# An antibody Fv against ribosomal protein L17

The target was 50S ribosomal protein L17 from Saganbacteria: MRHKRKLKKLGRPTDQRLALLRDGVLALIKYGKIKTTVTRAKEIRKMAEKLLTLGKKGTVASRREAYKKLGDRDSVGKLFEIASRFAERNGGFTRQTKIGVRRGDAVAIASIEFVD

The starting Fv, numbered sequentially along each chain, was: VH: DVQLQESGPSLVKPSQTLSLTCSVTGDARIVGYWSWIRKFPGNRLEYMGYVSNSGRARYNPSLKSRISITRDTSKNQYYLDLNSVTTEDTATYYCANGGFDYWGQGTLVTVSA VL: DIVLTQSPATLSVTPGNSVSLSCRASQSINFLLHWYQQKSHESPRLLIKYTDELESGIPSRFSGSGSGTDFTLSINSVETEDFGMYFCQQVKSGPYTFGGGTKLEIK

Here is the predicted structure of the unmutated complex.
Amino acid sequence: MRHKRKLKKLGRPTDQRLALLRDGVLALIKYGKIKTTVTRAKEIRKMAEKLLTLGKKGTVASRREAYKKLGDRDSVGKLFEIASRFAERNGGFTRQTKIGVRRGDAVAIASIEFVD
Amino acid sequence: DVQLQESGPSLVKPSQTLSLTCSVTGDARIVGYWSWIRKFPGNRLEYMGYVSNSGRARYNPSLKSRISITRDTSKNQYYLDLNSVTTEDTATYYCANGGFDYWGQGTLVTVSA
Amino acid sequence: DIVLTQSPATLSVTPGNSVSLSCRASQSINFLLHWYQQKSHESPRLLIKYTDELESGIPSRFSGSGSGTDFTLSINSVETEDFGMYFCQQVKSGPYTFGGGTKLEIK
Repeated sequence: MRHKRKLKKLGRPTDQRLALLRDGVLALIKYGKIKTTVTRAKEIRKMAEKLLTLGKKGTVASRREAYKKLGDRDSVGKLFEIASRFAERNGGFTRQTKIGVRRGDAVAIASIEFVD
Repeated sequence: DVQLQESGPSLVKPSQTLSLTCSVTGDARIVGYWSWIRKFPGNRLEYMGYVSNSGRARYNPSLKSRISITRDTSKNQYYLDLNSVTTEDTATYYCANGGFDYWGQGTLVTVSA
Repeated sequence: DIVLTQSPATLSVTPGNSVSLSCRASQSINFLLHWYQQKSHESPRLLIKYTDELESGIPSRFSGSGSGTDFTLSINSVETEDFGMYFCQQVKSGPYTFGGGTKLEIK
């Protein structure tokens, strides 16, 4: 019986997943290279590529949108600095390289980094 | 925290190559675009170029084929070579990181016979 | 290359007064401009990054504003330690050029 019983939506897995994705992108922007699972690397790469395209626009509106996604001012500035170095590229700002498997569960591990 | 320090000769003869080293200490995990900047007599600053940790370099077109910026990541050292110098290359030379929040102390290089 | 024109070349001020320094770009650099202070025999010191973000450890009397081609560094209530050279730098595209500087001196 699914009778009108409403569960609170606090701590939904989707919100936690988005926060982890953002943290991965923030780390990539800060350090230029990160190691994670192949699956997470693909998601982080998608978000990072979109953000770098936004950073190449370089407008105040782009800055505000990047801030909404990243939530960190210094990272937005660094994103735009990194984007300034990709003047000729339209995509392909990152490289993903498989580097092995995690011992405990054999999950594929990848490195993701900026191409330049 | 990161610290940068320039080193090299303070006097170079015309037509020779000026060679400088930037040594970086501290948190080496910071994304590295390492720049060279010089300040001429009269307080004019010139951006010379950068090198990334992957070794890709970009140069000010005004310096064209005279300049080379390279690196040795195992030593955290970044190198400036400026060929065929003249007295007009007399300046204080600085290295800085990609965010320009860390600068070396600068080294004065005089080009004189 | 993007040219940055700073004005005035020299600005004389009595301590306690407020000043504004101008930097104008030859083409739009959006918000991608840094401000530096350089005192005699010192390295440039980053004051403000990306037009309006105060660098850690810089006094709050410094502020920045502008966008596109016109940028301003403001110093509210100038102190004696503030005298020296001020430079702007664009970081939109290489080469990351500097302005010619403004000398802030005691009146």

All structures and binding changes described here were computed, not measured in the laboratory.

## The heavy-chain loops and target Tyr31

The first design combined heavy-chain p.Arg29Trp and p.Tyr50Asn. Arg29, in CDR-H1, had rested against target Tyr31, and Tyr50, in CDR-H2, against target Arg85. Frankly, the mutant looked like a large step backward in predicted binding. No reliable pose emerged, although losing the ring beside Arg85 may have contributed.

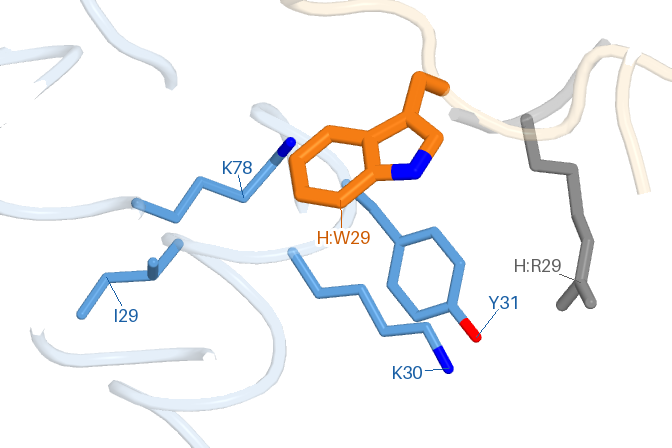
Heavy-chain p.Arg29Trp is overlaid on the earlier pose near target Lys30 and Tyr31, with the old side chain gray, the new one orange and target residues blue. Dashes in these pictures mark polar contacts in a single prediction; some don't hold up in repeat predictions, and the text doesn't count them.

The next design, again made from the starting Fv, paired heavy-chain p.Arg29Trp with p.Ser52Asn, at a CDR-H2 serine that had grazed target Asp116. Binding-wise, this variant was predicted to be impaired. Trp29 still lay against Tyr31 and Asn52 met Asp116, but heavy-chain Val31 lost its contact with Tyr31. The bulky indole may have disturbed the loop, though neither mutation was tested alone.

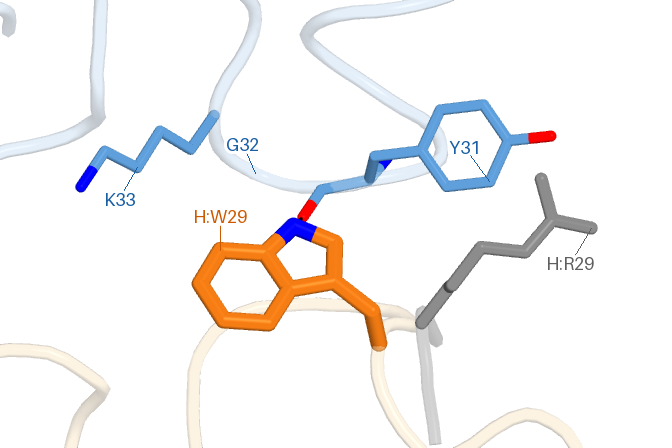
Heavy-chain p.Arg29Trp is shown with target Tyr31, Gly32 and Lys33.

Heavy-chain p.Gly32Tyr and light-chain p.Ser93Asn then altered two residues, in CDR-H1 and CDR-L3, that had made no steady target contact. Following these mutations, the Fv was expected to bind more tightly, and it became the working design. Tyr32 hydrogen-bonded to the backbone of target Ile29 and packed against target Tyr31, Gly32, Ile82 and Phe114, while Asn93 only brushed Ala87. The tyrosine probably mattered more, since its ring covered a largely nonpolar patch that glycine could not reach.

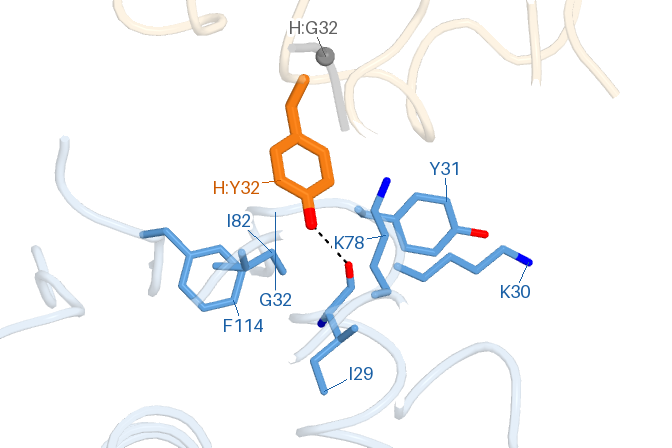
Heavy-chain p.Gly32Tyr is shown with target Ile29, Tyr31, Gly32, Ile82 and Phe114.

## Around the helix bearing Ser84 and Arg85

Light-chain p.Lys92Ser and p.Tyr96Glu both fell in CDR-L3. Lys92 had scarcely reached target Ser84, whereas Tyr96 had hydrogen-bonded to it and lain against Ser84 and Arg85. The variant probably bound far worse, according to the prediction, and had no dependable pose. Glutamate might seem a natural partner for arginine, but it may have been costly to bury a charge in place of a ring.

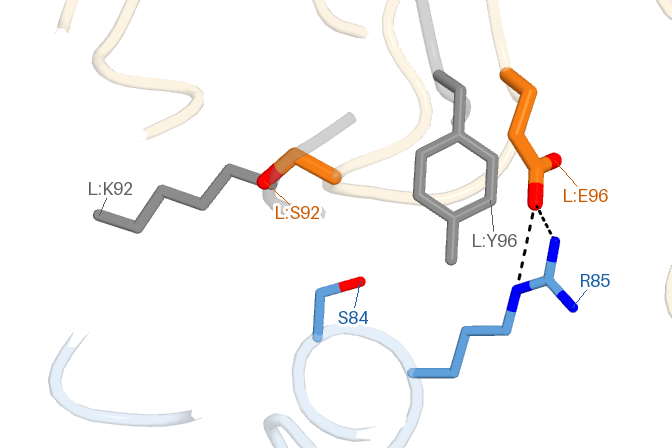
Light-chain p.Tyr96Glu and p.Lys92Ser are shown with target Ser84 and Arg85.

Heavy-chain p.Tyr32Met and p.Tyr33Gln replaced the ring bonded to target Ile29 and its neighbor, which had contacted Ile82 and Arg85. The computed consequence was much weaker binding. Met32 touched only target Gly32, and Gln33 hydrogen-bonded to Arg85 but left Ile82. One new polar bond apparently could not replace two broad aromatic surfaces.

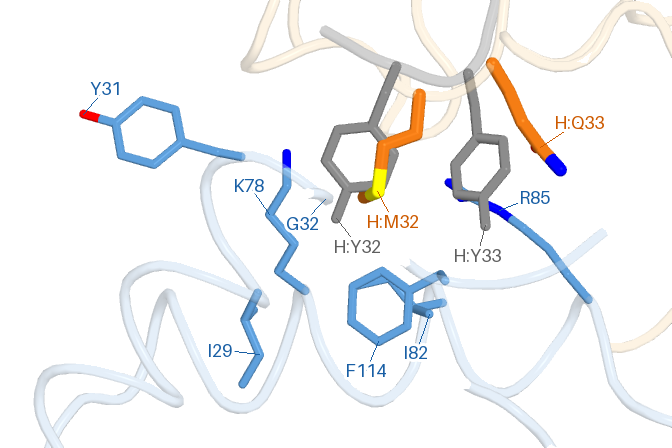
Heavy-chain p.Tyr32Met and p.Tyr33Gln are shown with target Ile29, Gly32, Ile82 and Arg85.

Another design joined heavy-chain p.Ile30Val to light-chain p.Leu32Asp. Ile30 had packed against target Lys30 and Tyr31, and Leu32, in CDR-L1, against Phe80. In the prediction, this looked like a major setback, with no trustworthy pose. Placing a carboxylate against a phenyl ring seemed a likelier cause than trimming one carbon from isoleucine.

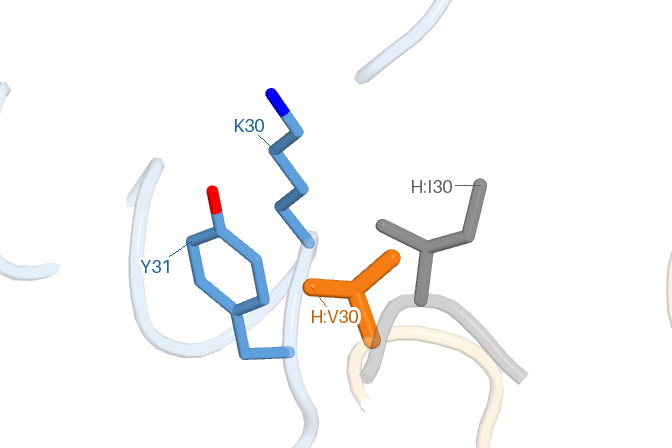
Heavy-chain p.Ile30Val is overlaid on the earlier pose beside target Lys30 and Tyr31.

Heavy-chain p.Tyr32Phe and p.Tyr33Gly were next combined with light-chain p.Phe31Tyr and p.Tyr96Val. The heavy-chain tyrosines had spanned target Ile29, Ile82 and Arg85; Phe31 had touched Gly58, Thr59, Arg63 and Phe80; and Tyr96 had met Ser84 and Arg85. Predicted binding was severely impaired, and the model found no convincing pose. Removing two rings around Arg85 and the hydroxyl at heavy-chain position 32 may have cost too much at once.

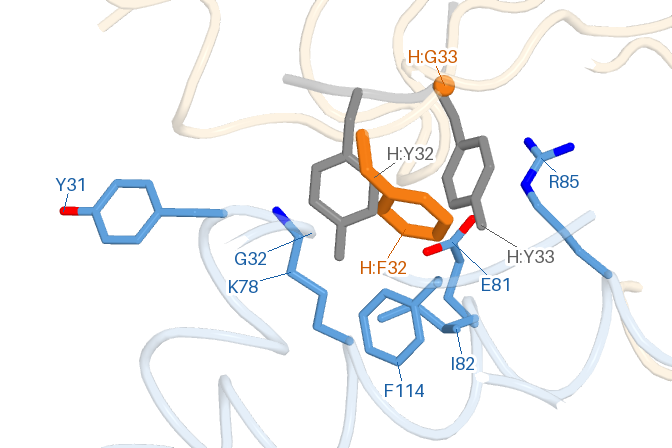
Heavy-chain p.Tyr32Phe and p.Tyr33Gly are shown with target Tyr31, Ile82, Arg85 and Phe114.

## CDR-H2, CDR-H3 and the target's C-terminus

Heavy-chain p.Ser54Arg and p.Gly98Phe changed a CDR-H2 serine hydrogen-bonded to target Asp116 and a CDR-H3 glycine just within reach of Glu81 and Arg85. With these mutations, the Fv was expected to bind more tightly, and it took over as the working design. Arg54 formed a salt bridge with Glu113 and lay against Asp116 and the like-charged Arg95. Phe98 packed along target Lys78, Glu81, Ile82 and Arg85, whose charged residues also offer hydrocarbon stems to a ring. Either the charge pairing or the filled space could have supplied the gain.

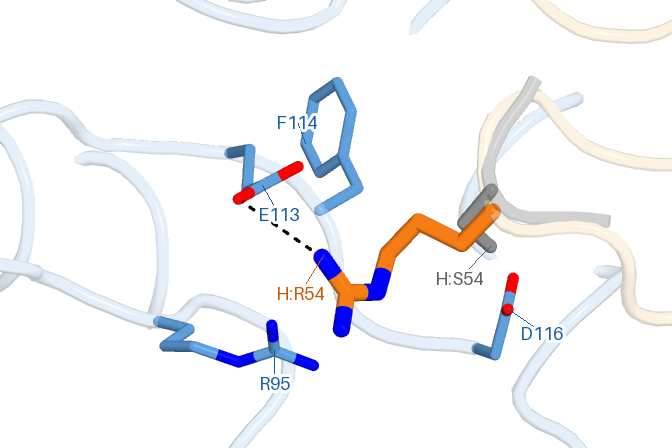
Heavy-chain p.Ser54Arg is shown with target Arg95, Glu113 and Asp116.

Heavy-chain p.Tyr50Phe and light-chain p.Tyr96Leu altered two residues flanking target Arg85, the second also hydrogen-bonded to Ser84. By the model's estimate, the variant probably bound about equally well, and it was not adopted. Leu96 kept the Arg85 contact without the hydrogen bond, while Phe50 and heavy-chain Tyr33 shifted to target Phe86. Both hydroxyls therefore seemed dispensable when sizeable nonpolar side chains remained.

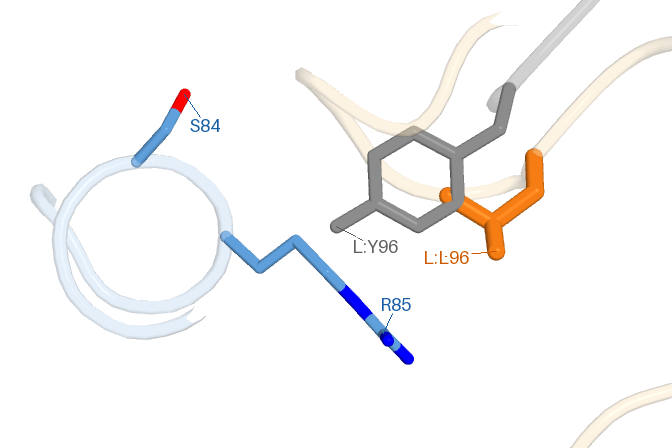
Light-chain p.Tyr96Leu is shown with target Ser84 and Arg85.

The following design carried heavy-chain p.Tyr32His, p.Arg54Ser, p.Phe98Leu and p.Gly99Phe. Tyr32 had bonded to target Ile29, Arg54 had paired with Glu113, Phe98 had covered the helix from Lys78 to Arg85, and Gly99 had grazed Glu81. The computed result was that binding held, and the working design stayed. His32 hydrogen-bonded to the Lys30 backbone, Ser54 regained its bond to Asp116, and Leu98 retained only Ile82. Phe99 packed against Lys78, Glu81 and Ile82, suggesting that a ring could serve this helix from the adjacent position.

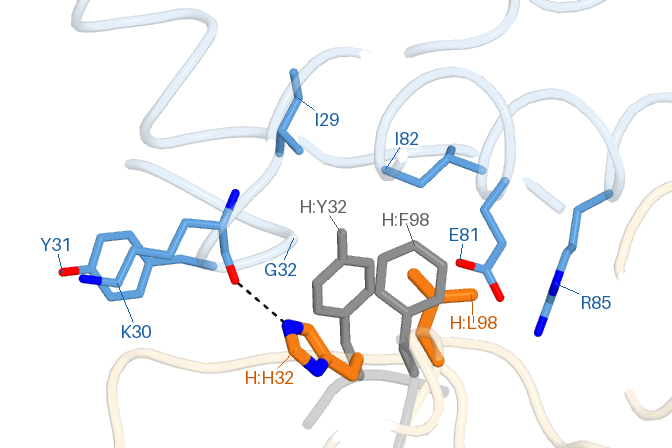
Heavy-chain p.Tyr32His and p.Phe98Leu are shown with target Ile29, Lys30, Glu81 and Ile82.

## Aromatic contacts from both chains

Heavy-chain p.Tyr50Trp was paired with light-chain p.Phe31Thr. The tyrosine had leaned on target Arg85, and the phenylalanine on Arg63 and Phe80. The modelled mutant looked like a long step backward. Trp50 stayed on Arg85, but Thr31 gave up both contacts for hydrogen bonds to the Gly58 backbone, and light-chain Asp52 lost a salt bridge to target Arg73. Lost packing on Phe80 was a plausible cause, as was the larger indole.

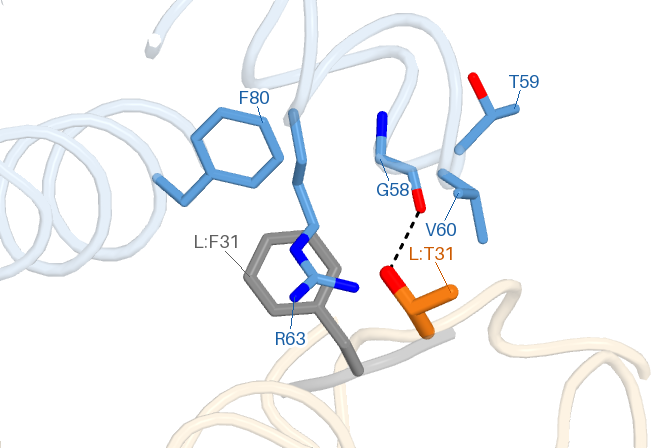
Light-chain p.Phe31Thr is shown with target Gly58, Arg63 and Phe80.

Heavy-chain p.Tyr32Arg and p.Ser52Asn replaced residues that had hydrogen-bonded to the target Ile29 backbone and to Asp116, respectively. In terms of predicted binding, the variant was impaired. Arg32 still touched target Tyr31 and Gly32 but lost Ile29, Ile82 and Phe114, and Asn52 hardly reached Asp116. A flexible cation probably suited the nonpolar patch poorly, although the lost serine bond may also have counted.

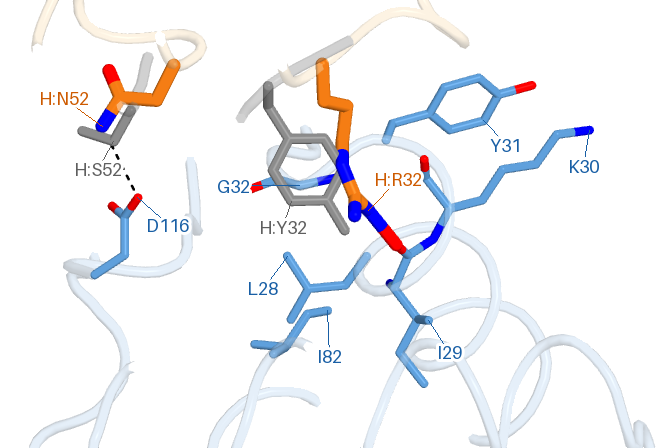
Heavy-chain p.Tyr32Arg and p.Ser52Asn are shown with target Ile29, Tyr31, Ile82 and Asp116.

Heavy-chain p.Arg54Ser, p.Phe98Leu and p.Phe100Trp came together with light-chain p.Phe31Tyr. Arg54 had paired with target Glu113, Phe98 and Phe100 had shared Glu81, and Phe31 had contacted Arg63 and Phe80. After these mutations, the Fv was expected to bind far less tightly, and its pose was uncertain. The first two had been tolerated alongside Phe99, so the absence of that ring, or either enlarged aromatic, may have been responsible.

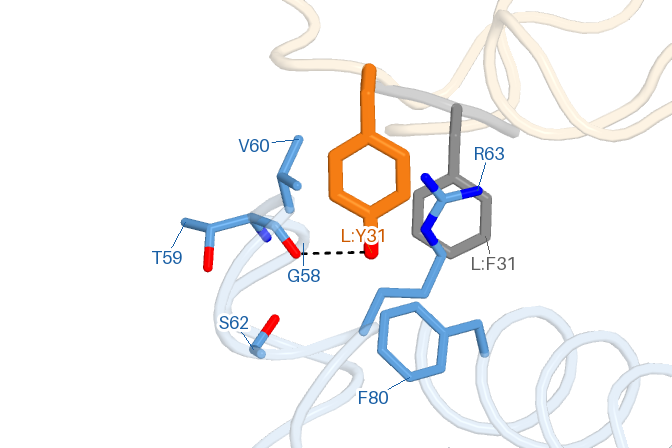
Light-chain p.Phe31Tyr is shown with target Thr59, Arg63 and Phe80.

Heavy-chain p.Tyr50Trp and p.Phe98Leu then changed two rings that had touched target Arg85, with Phe98 also covering Lys78, Glu81 and Ile82. The model indicated that this variant probably bound much worse. Trp50 remained on Arg85, but Leu98 lost Lys78 and Arg85, and heavy-chain Phe100 left Glu81. Thinner coverage of the helix was a reasonable explanation, though Trp50 had now appeared in two poorly rated designs.

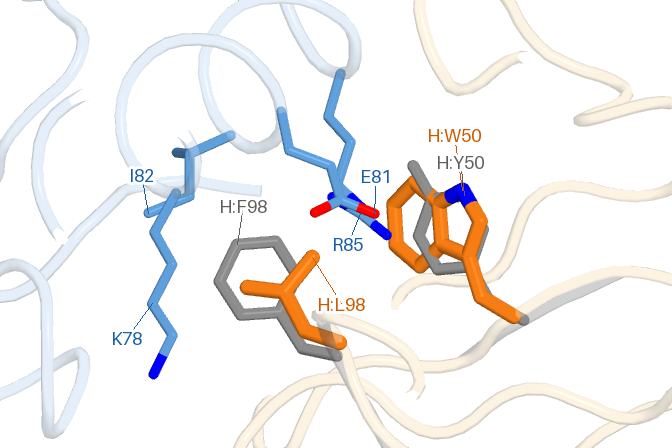
Heavy-chain p.Phe98Leu and p.Tyr50Trp are shown with target Lys78, Glu81, Ile82 and Arg85.

## Around target Lys78 and Gly58

Heavy-chain p.Trp34Leu and p.Asp101Glu were combined with light-chain p.Asn30Gly and p.Glu55Asn. Trp34 and Glu55 had lacked steady target contacts, Asp101 in CDR-H3 had just reached target Lys78, and Asn30 had hydrogen-bonded to the Gly58 backbone. The computed consequence was improved binding, and this became the working design. Glu101 formed a salt bridge with Lys78 despite the nearby target Asp74. Gly30 gave up the hydrogen bond, while light-chain Phe31 and Leu32 gained contacts with Thr59 and Phe80, respectively. Leu34 and Asn55 stayed clear of the target. Glutamate's extra reach and closer CDR-L1 packing may both have helped, but no mutation was isolated.

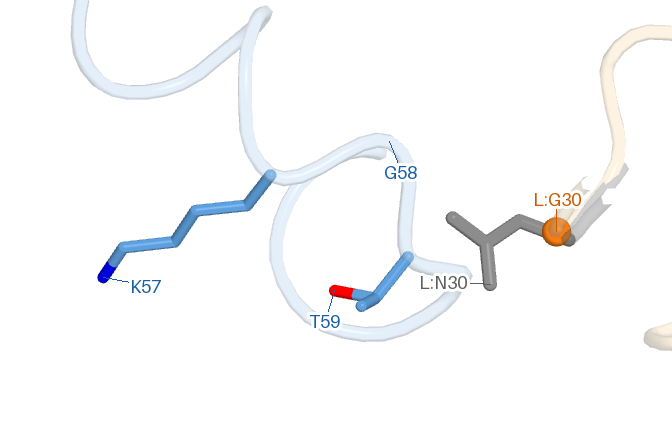
Light-chain p.Asn30Gly is shown with target Lys57, Gly58 and Thr59.

Heavy-chain p.Tyr32Glu was tried with light-chain p.Tyr50Val. Tyr32 had bonded to target Ile29 and packed against Tyr31, Gly32 and Phe114; Tyr50, in CDR-L2, had lain on Gly77 and Lys78 and hydrogen-bonded to Glu81 and the Lys78 backbone. The mutant looked like a step backward in the prediction and was set aside. Glu32 gained a salt bridge with Arg85 but kept only Gly32 of its former partners, and Val50 lost Lys78 and Glu81. The new ion pair evidently did not repay the loss of two tyrosines.

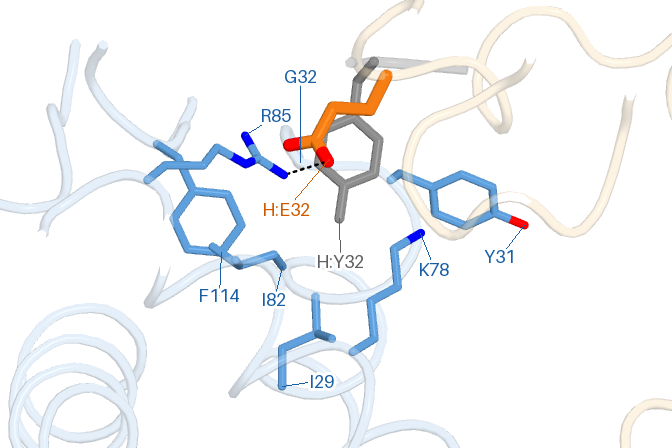
Heavy-chain p.Tyr32Glu is shown with target Ile29, Tyr31, Arg85 and Phe114.

## What the target asked of a binder

The best design carried heavy-chain p.Gly32Tyr, p.Trp34Leu, p.Ser54Arg, p.Gly98Phe and p.Asp101Glu, with light-chain p.Asn30Gly, p.Glu55Asn and p.Ser93Asn. It had a confidently modelled interface and was predicted to bind far better than the starting Fv.

Its sequence was: VH: DVQLQESGPSLVKPSQTLSLTCSVTGDARIVYYLSWIRKFPGNRLEYMGYVSNRGRARYNPSLKSRISITRDTSKNQYYLDLNSVTTEDTATYYCANFGFEYWGQGTLVTVSA VL: DIVLTQSPATLSVTPGNSVSLSCRASQSIGFLLHWYQQKSHESPRLLIKYTDELNSGIPSRFSGSGSGTDFTLSINSVETEDFGMYFCQQVKNGPYTFGGGTKLEIK

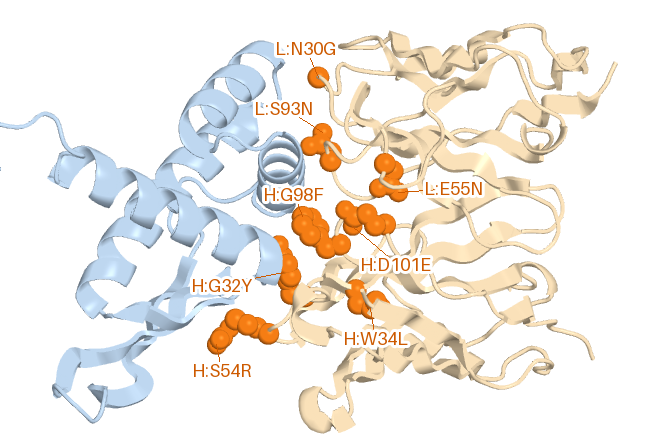
The whole complex is shown with the target pale blue, the binder pale orange and side chains differing from the start as orange spheres.

The predictions favored aromatic coverage of the target helix from Lys78 to Arg85 and the patch around Tyr31. Heavy-chain position 32 suited a ring able to hydrogen-bond to the target backbone: tyrosine or, in one combination, histidine. CDR-H3 suited phenylalanine at 98, or possibly 99. Around Arg85, the model favored heavy-chain Tyr33, tyrosine or phenylalanine at heavy-chain 50, and tyrosine or leucine at light-chain 96. Light-chain Phe31 and Leu32 covered Phe80, and light-chain Tyr50 engaged Lys78 and Glu81.

Complementary charges surrounded this core. Heavy-chain Arg54 and Glu101 paired with target Glu113 and Lys78, while light-chain Lys49 met Asp74 and light-chain Asp52 met Arg63 and Arg73.

The predictions disfavored designs that put charged or small polar residues in place of the core's packing side chains, even when a new hydrogen bond or salt bridge formed. Designs with tryptophan at heavy-chain 29, 50 or 100 also fared poorly. Because mutations always came in groups, these preferences remained inferences about individual positions.